Substitutions in a nanobody designed against a DUF2442 protein

The target is a DUF2442 domain-containing protein from Bacteroidota: MEKAYNIDSVLITDEHLILVIDNQEYKFLLSDISEKLSRASDMERNDFRISPSGYGIHWRLLDEDISLNGLFSKSR

The starting nanobody, numbered sequentially along its chain, is: QVQLQESGGGLVQAGGSLKLSCTASGLTFIINTEGWFRQIARKKREFVASITVQDGDTNYLDSVKGRFIISRDDAKNTLYLQMNSLKPEDTAVYYCAASQRWITDGRPRFYNYWGQGTQVTVSS

A model of the two together, with the target as the first chain:
């Protein structure tokens, strides 16, 4: 199964989700994409897993999923 | 602050083995990737290997695949690099590194914390 996205890195801060995909950086404000992440602790935000296919990111302690297709479809 | 300390470097004959260790202090819950880099004098630091903390996924420089093994001991908070079938071109200062990022490639700019380095010298 091929990855949907070639994710180079993921960084999450108290305000942003920052992705590097194919050498391009994409920055998303957490308050825009997930109330759960925006209100979470640093430990909760950093306990995430990238899906094996590269389609999304799952936060175990928050039971939150964000699809990369969803992120980029909202980007204008 | 996270501080990293390498050990295990030294002089070895070609074909030999060394095991490098890196201990971390000042632990935070936000370290997601750890790695090894190496540097020959006057050259850029070269990626050697990385491992993700959550999943244990590994990546290797092509020239070391099958010869080097990165691993962690979570209980000791220690990163290892087992180096087998060493060649003279493996001679370098080896650095351990850690990052808040989940990383799939070997770009040094993605790593936040660096050790002081340990010399590995492989003689023919």
């Amino acid at each position: 199964m091929e990855k949907a996205y070639n994710i180079d890195s993921v960084l999450i801060t108290d305000e942003h989700l920052i992705l590097v995909i194919d050498n391009q950086e994409y920055k998303f404000l957490l308050s825009d994409i997930s109330e759960k992440l925006s209100r979470a602790s640093d430990m909760e935000r950093n306990d995430f897993r990238i899906s094996p296919s590269g389609y999304g990111i799952h936060w175990r302690l928050l039971d939150e999923d964000i699809s990369l297709n969803g992120l980029f479809s909202k980007s204008r | 602050q996270v501080q990293l300390q390498e050990s295990g470097g030294g002089l070895v004959q070609a074909g030999g083995s060394l095991k490098l260790s890196c201990t971390a202090s000042g632990l935070t819950f936000i370290i997601n990737t750890e790695g090894w880099f190496r540097q020959i004098a006057r050259k850029k630091r070269e990626f050697v290997a990385s491992i993700t903390v959550q999943d244990g996924d590994t990546n290797y420089l092509d020239s070391v695949k099958g010869r080097f093994i990165i691993s962690r001991d979570d209980a000791k908070n220690t990163l290892y690099l087992q180096m087998n079938s060493l060649k003279p071109e493996d001679t370098a200062v080896y650095y351990c590194a850690a990052s808040q990022r989940w990383i799939t490639d070997g770009r040094p700019r993605f790593y936040n914390y660096w050790g002081q380095g340990t010399q590995v010298t492989v003689s023919s």

All structures and binding effects here are model predictions, and experiments might show something different.

The first round tests Trp102Phe in the binder's CDR3, and it is computed to be unfavorable against the starting design, our initial reference. Both residues pack against the target's Val10, Phe48 and Ile50 and form a backbone hydrogen bond with Val10. The partners are unchanged, so the smaller ring may simply cover this hydrophobic patch less fully.

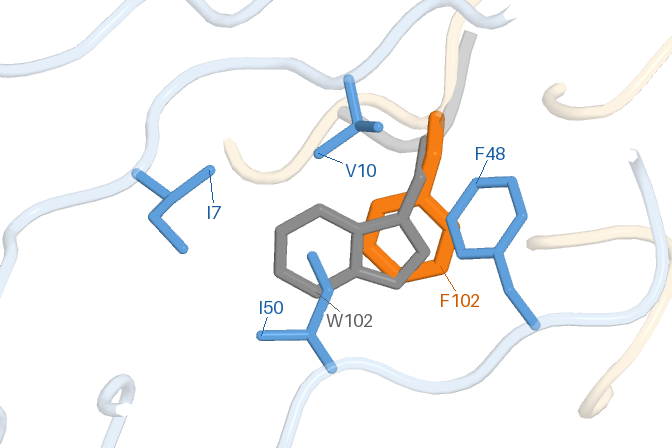
Trp102Phe beside target Ile7, Val10, Phe48 and Ile50, with the old side chain gray, the new one orange and target residues blue. Each close-up shows one of several predicted models, with close polar atoms joined by dashes; the text follows the consensus of the predictions, so the two can differ.

Arg101Pro, one position earlier, is also computed to be unfavorable. Arginine hydrogen-bonds to Ser9 and rests against Ser9 and Leu11 on a target strand, while the proline variant cannot be placed reliably. Proline has no hydrogen-bond donor and restricts the backbone, and either could matter.

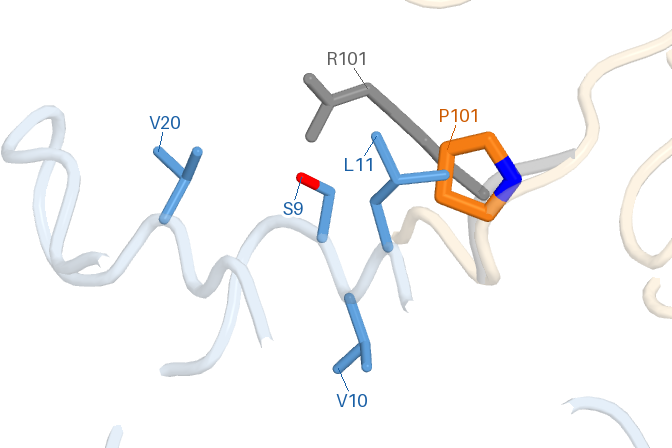
Arg101Pro laid onto the earlier pose, near target Ser9, Val10, Leu11 and Val20.

Ile103Leu, also in CDR3, is computed to be favorable. Isoleucine only grazes the target's Asp8 and Ser9, whereas leucine settles against Ser9, perhaps because branching farther from the backbone suits the space. The gain comes even though binder Asp55 loses its salt bridge to target Arg49 and Arg101 stops packing on Ser9. This design becomes the reference.

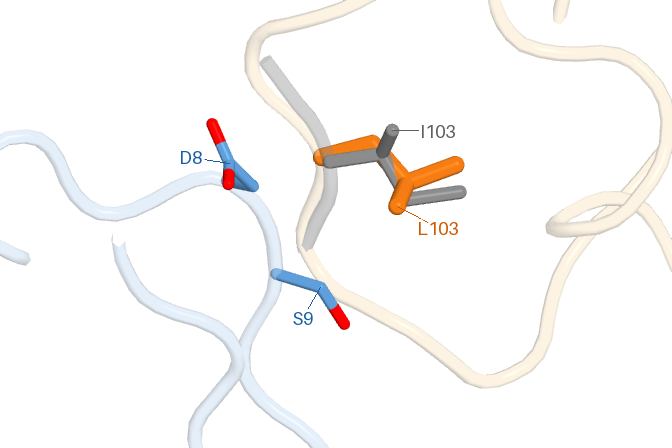
Ile103Leu beside target Asp8 and Ser9.

The next round, Phe110Leu in CDR3, is computed to be strongly unfavorable. Phenylalanine lies against the target's Ser9 and Val20, and with leucine the model finds no convincing binding arrangement. The ring may provide support that this particular reference needs.

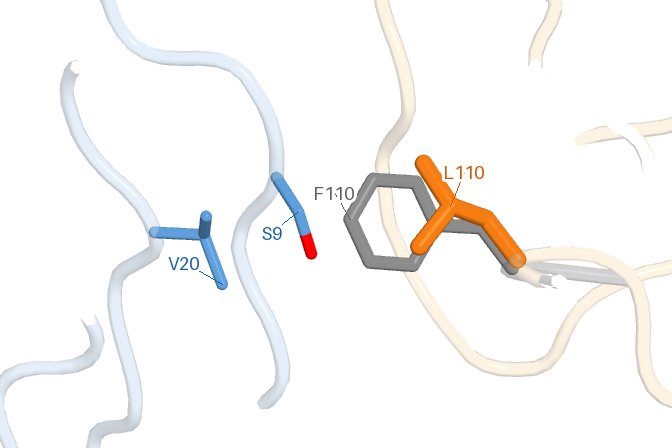
Phe110Leu laid onto the earlier pose, near target Ser9 and Val20.

For Thr104Ala in CDR3, the computed effect is very unfavorable. Threonine pairs its backbone with the target's Asp8 and hydrogen-bonds to the backbone of Ile7. The alanine variant has no dependable pose. Alanine could still pair through its backbone, which suggests that threonine's side chain and its hydroxyl matter.

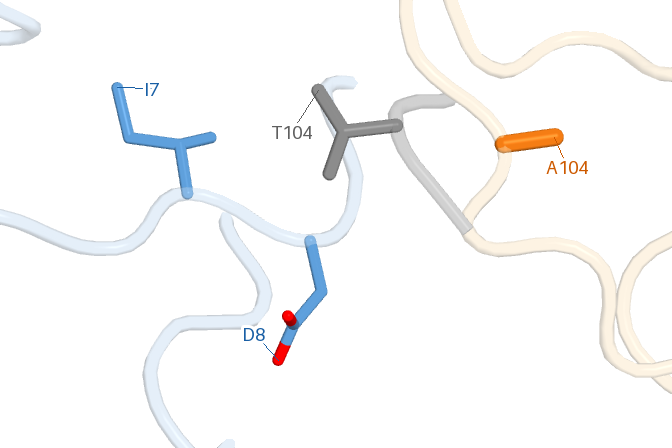
Thr104Ala laid onto the earlier pose, near target Ile7 and Asp8.

Trp102Phe returns, now alongside Leu103, and is computed to be strongly unfavorable. In this reference, tryptophan spans the target's Ile7, Val10, Phe48 and Ile50 and keeps its backbone bond to Val10. With phenylalanine the complex becomes uncertain, supporting the inference that this patch needs the larger ring.

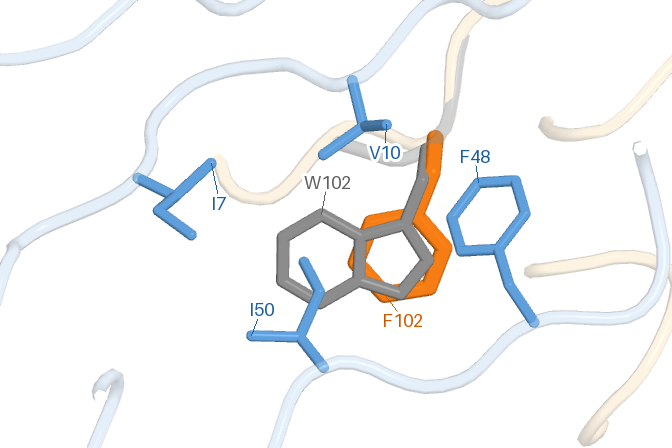
Trp102Phe beside target Ile7, Val10, Phe48 and Ile50.

Thr104Tyr is computed to be highly unfavorable. Threonine's bonds to the target backbone at Ile7 and Asp8 give way to a complex the model cannot settle. Tyrosine has a hydroxyl too, but at the far end of a bulky ring. Together with the alanine result, this suggests a need for a hydroxyl close to the backbone.

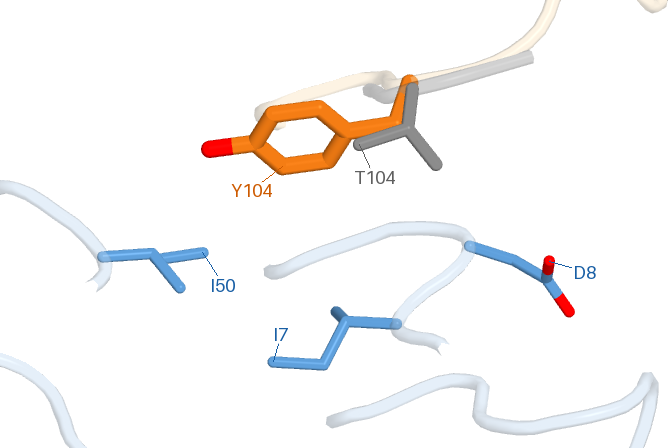
Thr104Tyr beside target Ile7, Asp8 and Ile50.

In CDR1, Asn32Asp is computed to be strongly unfavorable. Asparagine hydrogen-bonds to Asn46 in a target helix, and the aspartate variant lacks a reliable pose. Aspartate is similar in shape but cannot donate that kind of side-chain bond, and its charge may be unwelcome near the target's Asp47.

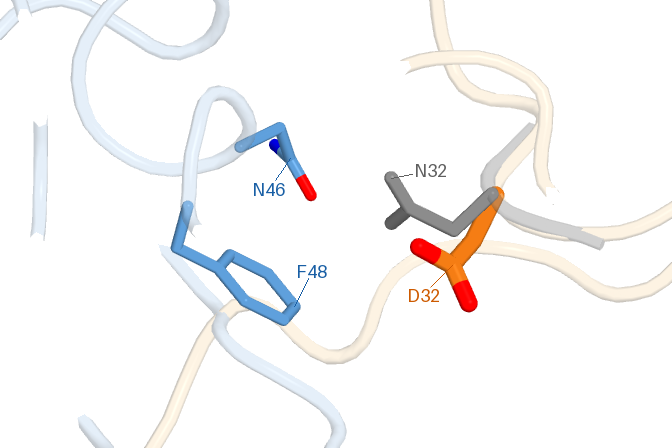
Asn32Asp laid onto the earlier pose, near target Asn46 and Phe48.

Ile30Val, in the same loop, is computed to be about neutral, so the reference stands. Isoleucine leans on the target's Asp42, while valine leans on Asn46 instead. Either branched side chain apparently finds somewhere to rest along this helix.

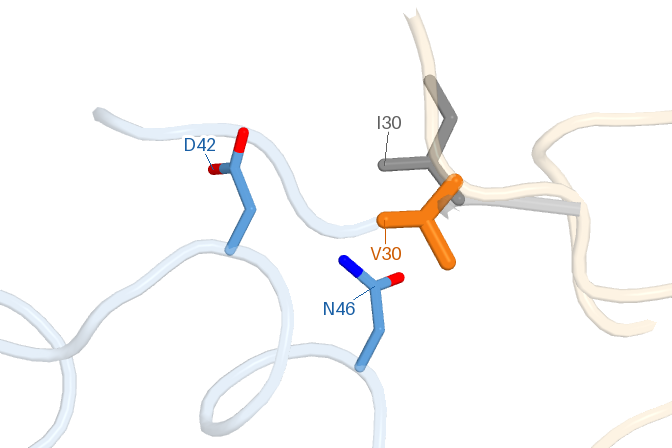
Ile30Val beside target Asp42 and Asn46.

Back in CDR3, the computed effect of Leu103Gln is very unfavorable. Leucine packs against the target's Ser9, but the glutamine variant cannot be positioned with confidence. Although serine is polar, this spot seems to prefer a nonpolar partner, possibly because an amide would lose water without gaining good hydrogen bonds.

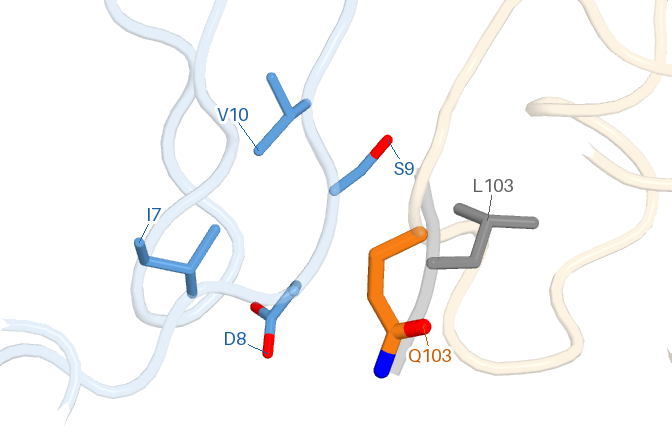
Leu103Gln beside target Ile7, Asp8, Ser9 and Val10.

Phe29Ser in CDR1 is computed to make little difference and is not kept. Neither residue makes lasting contact with the target here, which probably explains why so large a chemical change is tolerated.

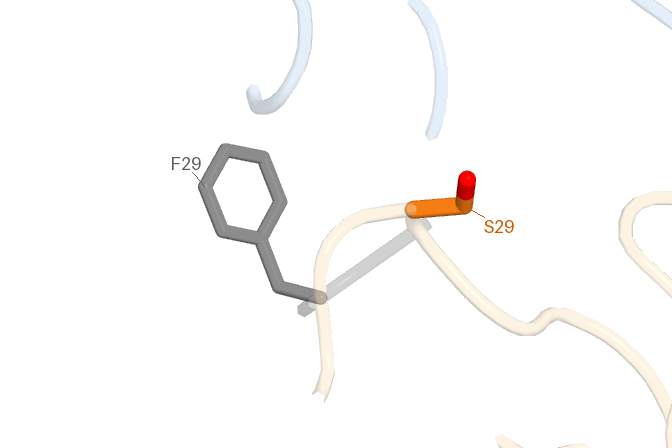
Phe29Ser with the old binder laid onto the new pose, and no target residue close enough to draw.

Arg101Lys is computed to be strongly unfavorable. Arginine bonds to the target's Ser9 and packs against Leu11, whereas lysine leaves the pose unresolved. Positive charge alone is evidently not enough, so arginine's reach and flat, hydrogen-bonding guanidinium group are the likelier requirements.

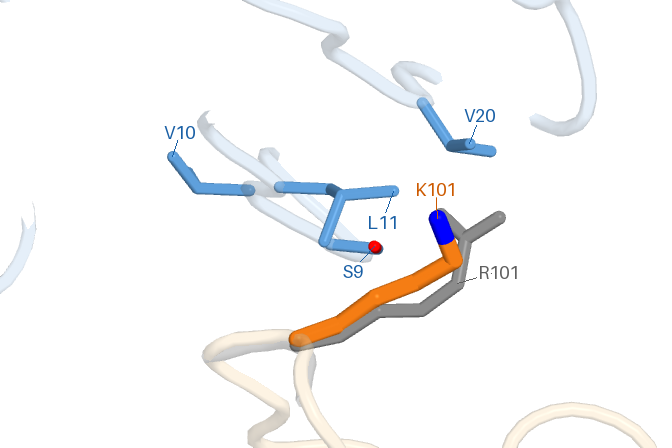
Arg101Lys laid onto the earlier pose, near target Ser9, Val10, Leu11 and Val20.

With Arg107Gly, farther along CDR3, the computed outcome is highly unfavorable. This arginine forms a salt bridge with the target's Asp8 and a hydrogen bond with Asn23. Glycine can make neither side-chain interaction and may also loosen the loop, and no trustworthy pose emerges.

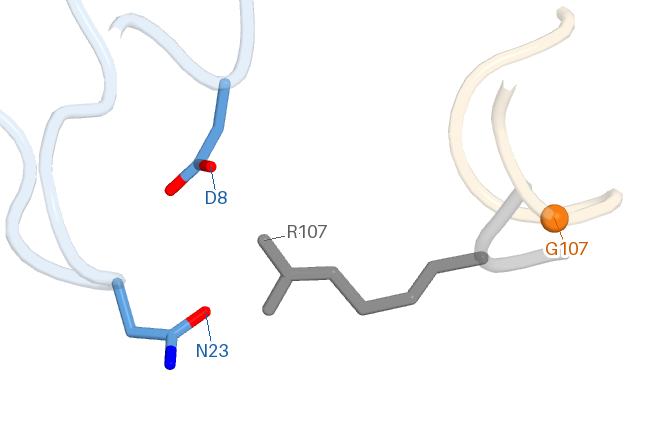
Arg107Gly beside target Asp8 and Asn23.

Asp105Thr in CDR3 is computed to be favorable. The binder's aspartate sits near the target's Asp8, putting like charges together, while neutral threonine just brushes that residue. The gain probably comes from relieving repulsion, since little new contact forms. The reference now carries Leu103 and Thr105.

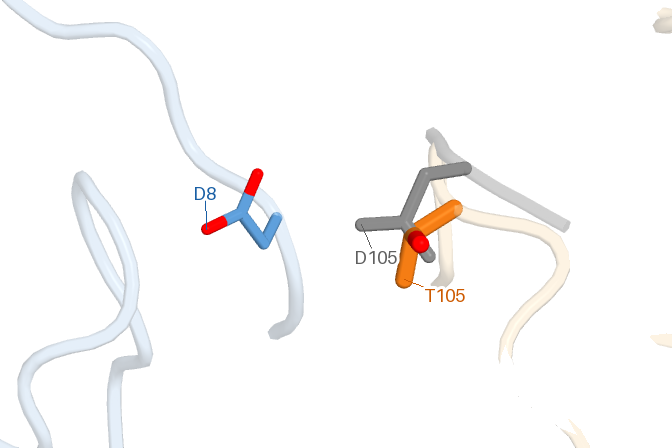
Asp105Thr beside target Asp8.

In CDR2, Gln54Glu is computed to be unfavorable. Glutamine packs against Asp47 in a target loop. The glutamate variant gains a hydrogen bond to Arg49 involving the backbone, but places a negative charge near Asp47. Repulsion seems to outweigh the new bond, the previous round's lesson in reverse.

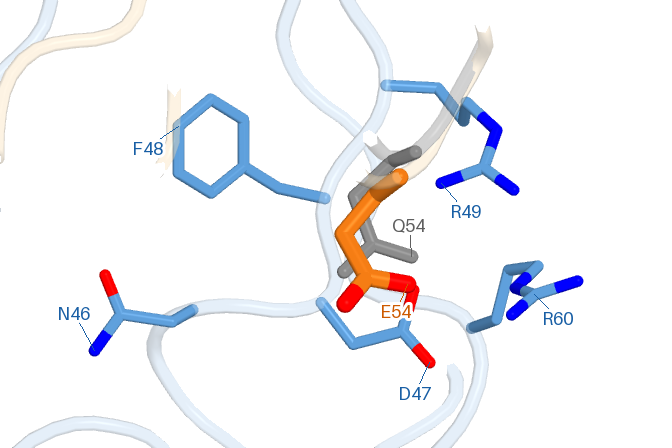
Gln54Glu beside target Asn46, Asp47, Phe48, Arg49 and Arg60.

The computed effect of Phe110Tyr is roughly neutral, and phenylalanine stays. It packs against the target's Val20, which tyrosine touches only lightly. Weakening that contact appears to cost little in this reference.

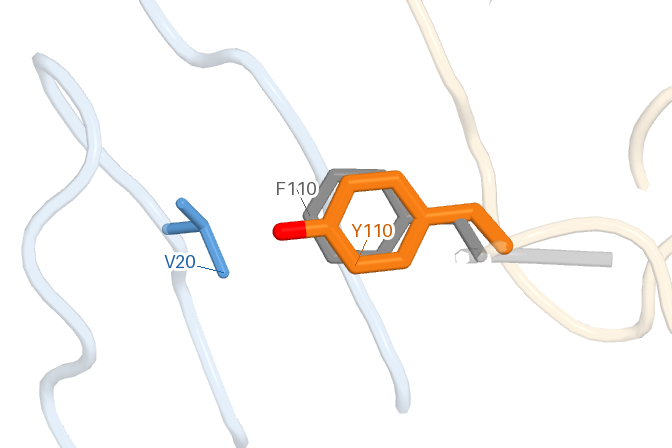
Phe110Tyr beside target Val20.

Phe110Leu is tried again, now with Thr105 present, and is computed to be favorable. Leucine gives up the packing on Val20 and has no persistent target contact. Meanwhile CDR1 rearranges: Phe29 comes to rest on the target's Asp42 and Met43, and Asn32 on Phe48, while Ile30 leaves Asp42, Met43 and Asn46. The contacts at position 110 do not explain the gain. Only Asp105Thr separates this attempt from the earlier one, so removing that charge may have made the ring dispensable. This design becomes the reference.

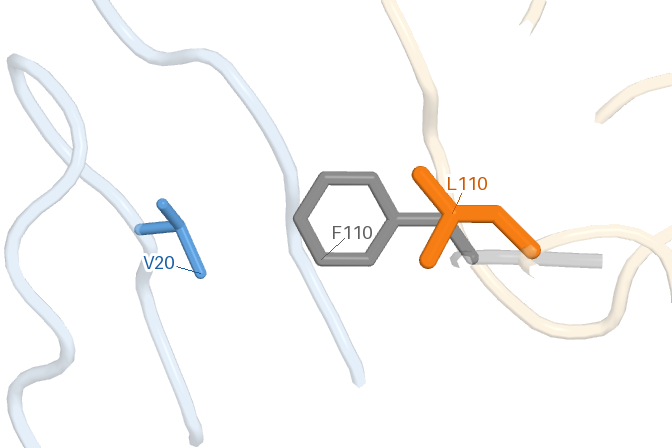
Phe110Leu beside target Val20.

Arg101Leu is computed to be strongly unfavorable. Arginine still bonds to the target's Ser9 and packs against Leu11, and the leucine variant gives no credible pose. Leucine offers nonpolar surface but no side-chain hydrogen bond. Considered with proline and lysine, it suggests that this position needs arginine's combination of packing and bonding geometry.

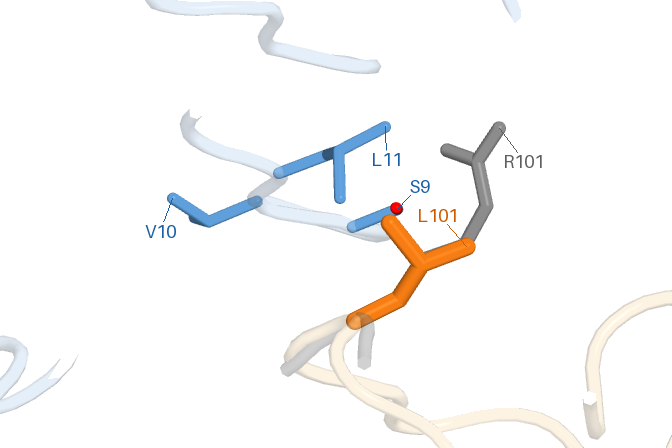
Arg101Leu laid onto the earlier pose, near target Ser9, Val10 and Leu11.

The best design overall carries Ile103Leu, Asp105Thr and Phe110Leu. It is computed to be far more favorable than the start, and its interface is predicted with confidence.

Its sequence is: QVQLQESGGGLVQAGGSLKLSCTASGLTFIINTEGWFRQIARKKREFVASITVQDGDTNYLDSVKGRFIISRDDAKNTLYLQMNSLKPEDTAVYYCAASQRWLTTGRPRLYNYWGQGTQVTVSS

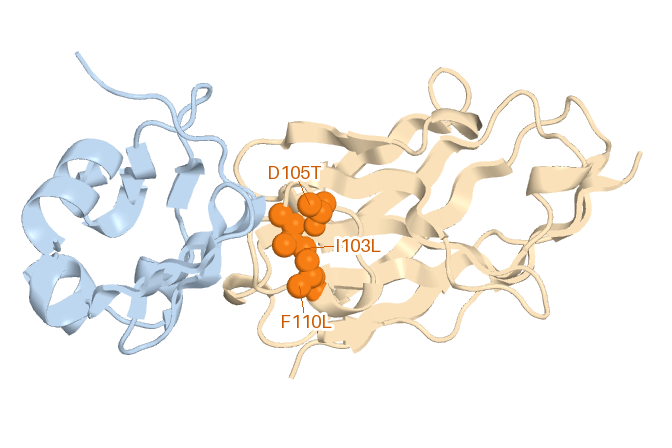
The final complex, with the target pale blue, the binder pale orange and the side chains that differ from the start as orange spheres.

The predictions favor a binder whose CDR3 runs along the target's strand from Asp8 to Leu11, with positions 101 to 104 carrying the interface. They favor arginine at 101 to bond with Ser9 and pack on Leu11, and tryptophan at 102 to cover Ile7, Val10, Phe48 and Ile50 while pairing with the Val10 backbone. Position 103 does best with nonpolar leucine against Ser9, and 104 with threonine, whose compact polar side chain suits the backbone around Asp8. Arg107 is worth keeping, given the result with glycine, although it is not among the final design's main contacts.

Around this core, binder Phe29 rests on target Asp42 and Met43, Asn32 and Gln54 on Phe48, and Asp55 on Arg49. Positions 29 and 30 tolerate the substitutions tried, though Phe29 is tested only before it joins the interface. The predictions favor neutral side chains at 32, 54 and 105, and disfavor negative charge near the target's Asp8 and Asp47, a smaller ring at 102 and even conservative replacement of Arg101. At 110 they favor leucine only with Thr105 in place, so a substitution has to be judged in the design that carries it.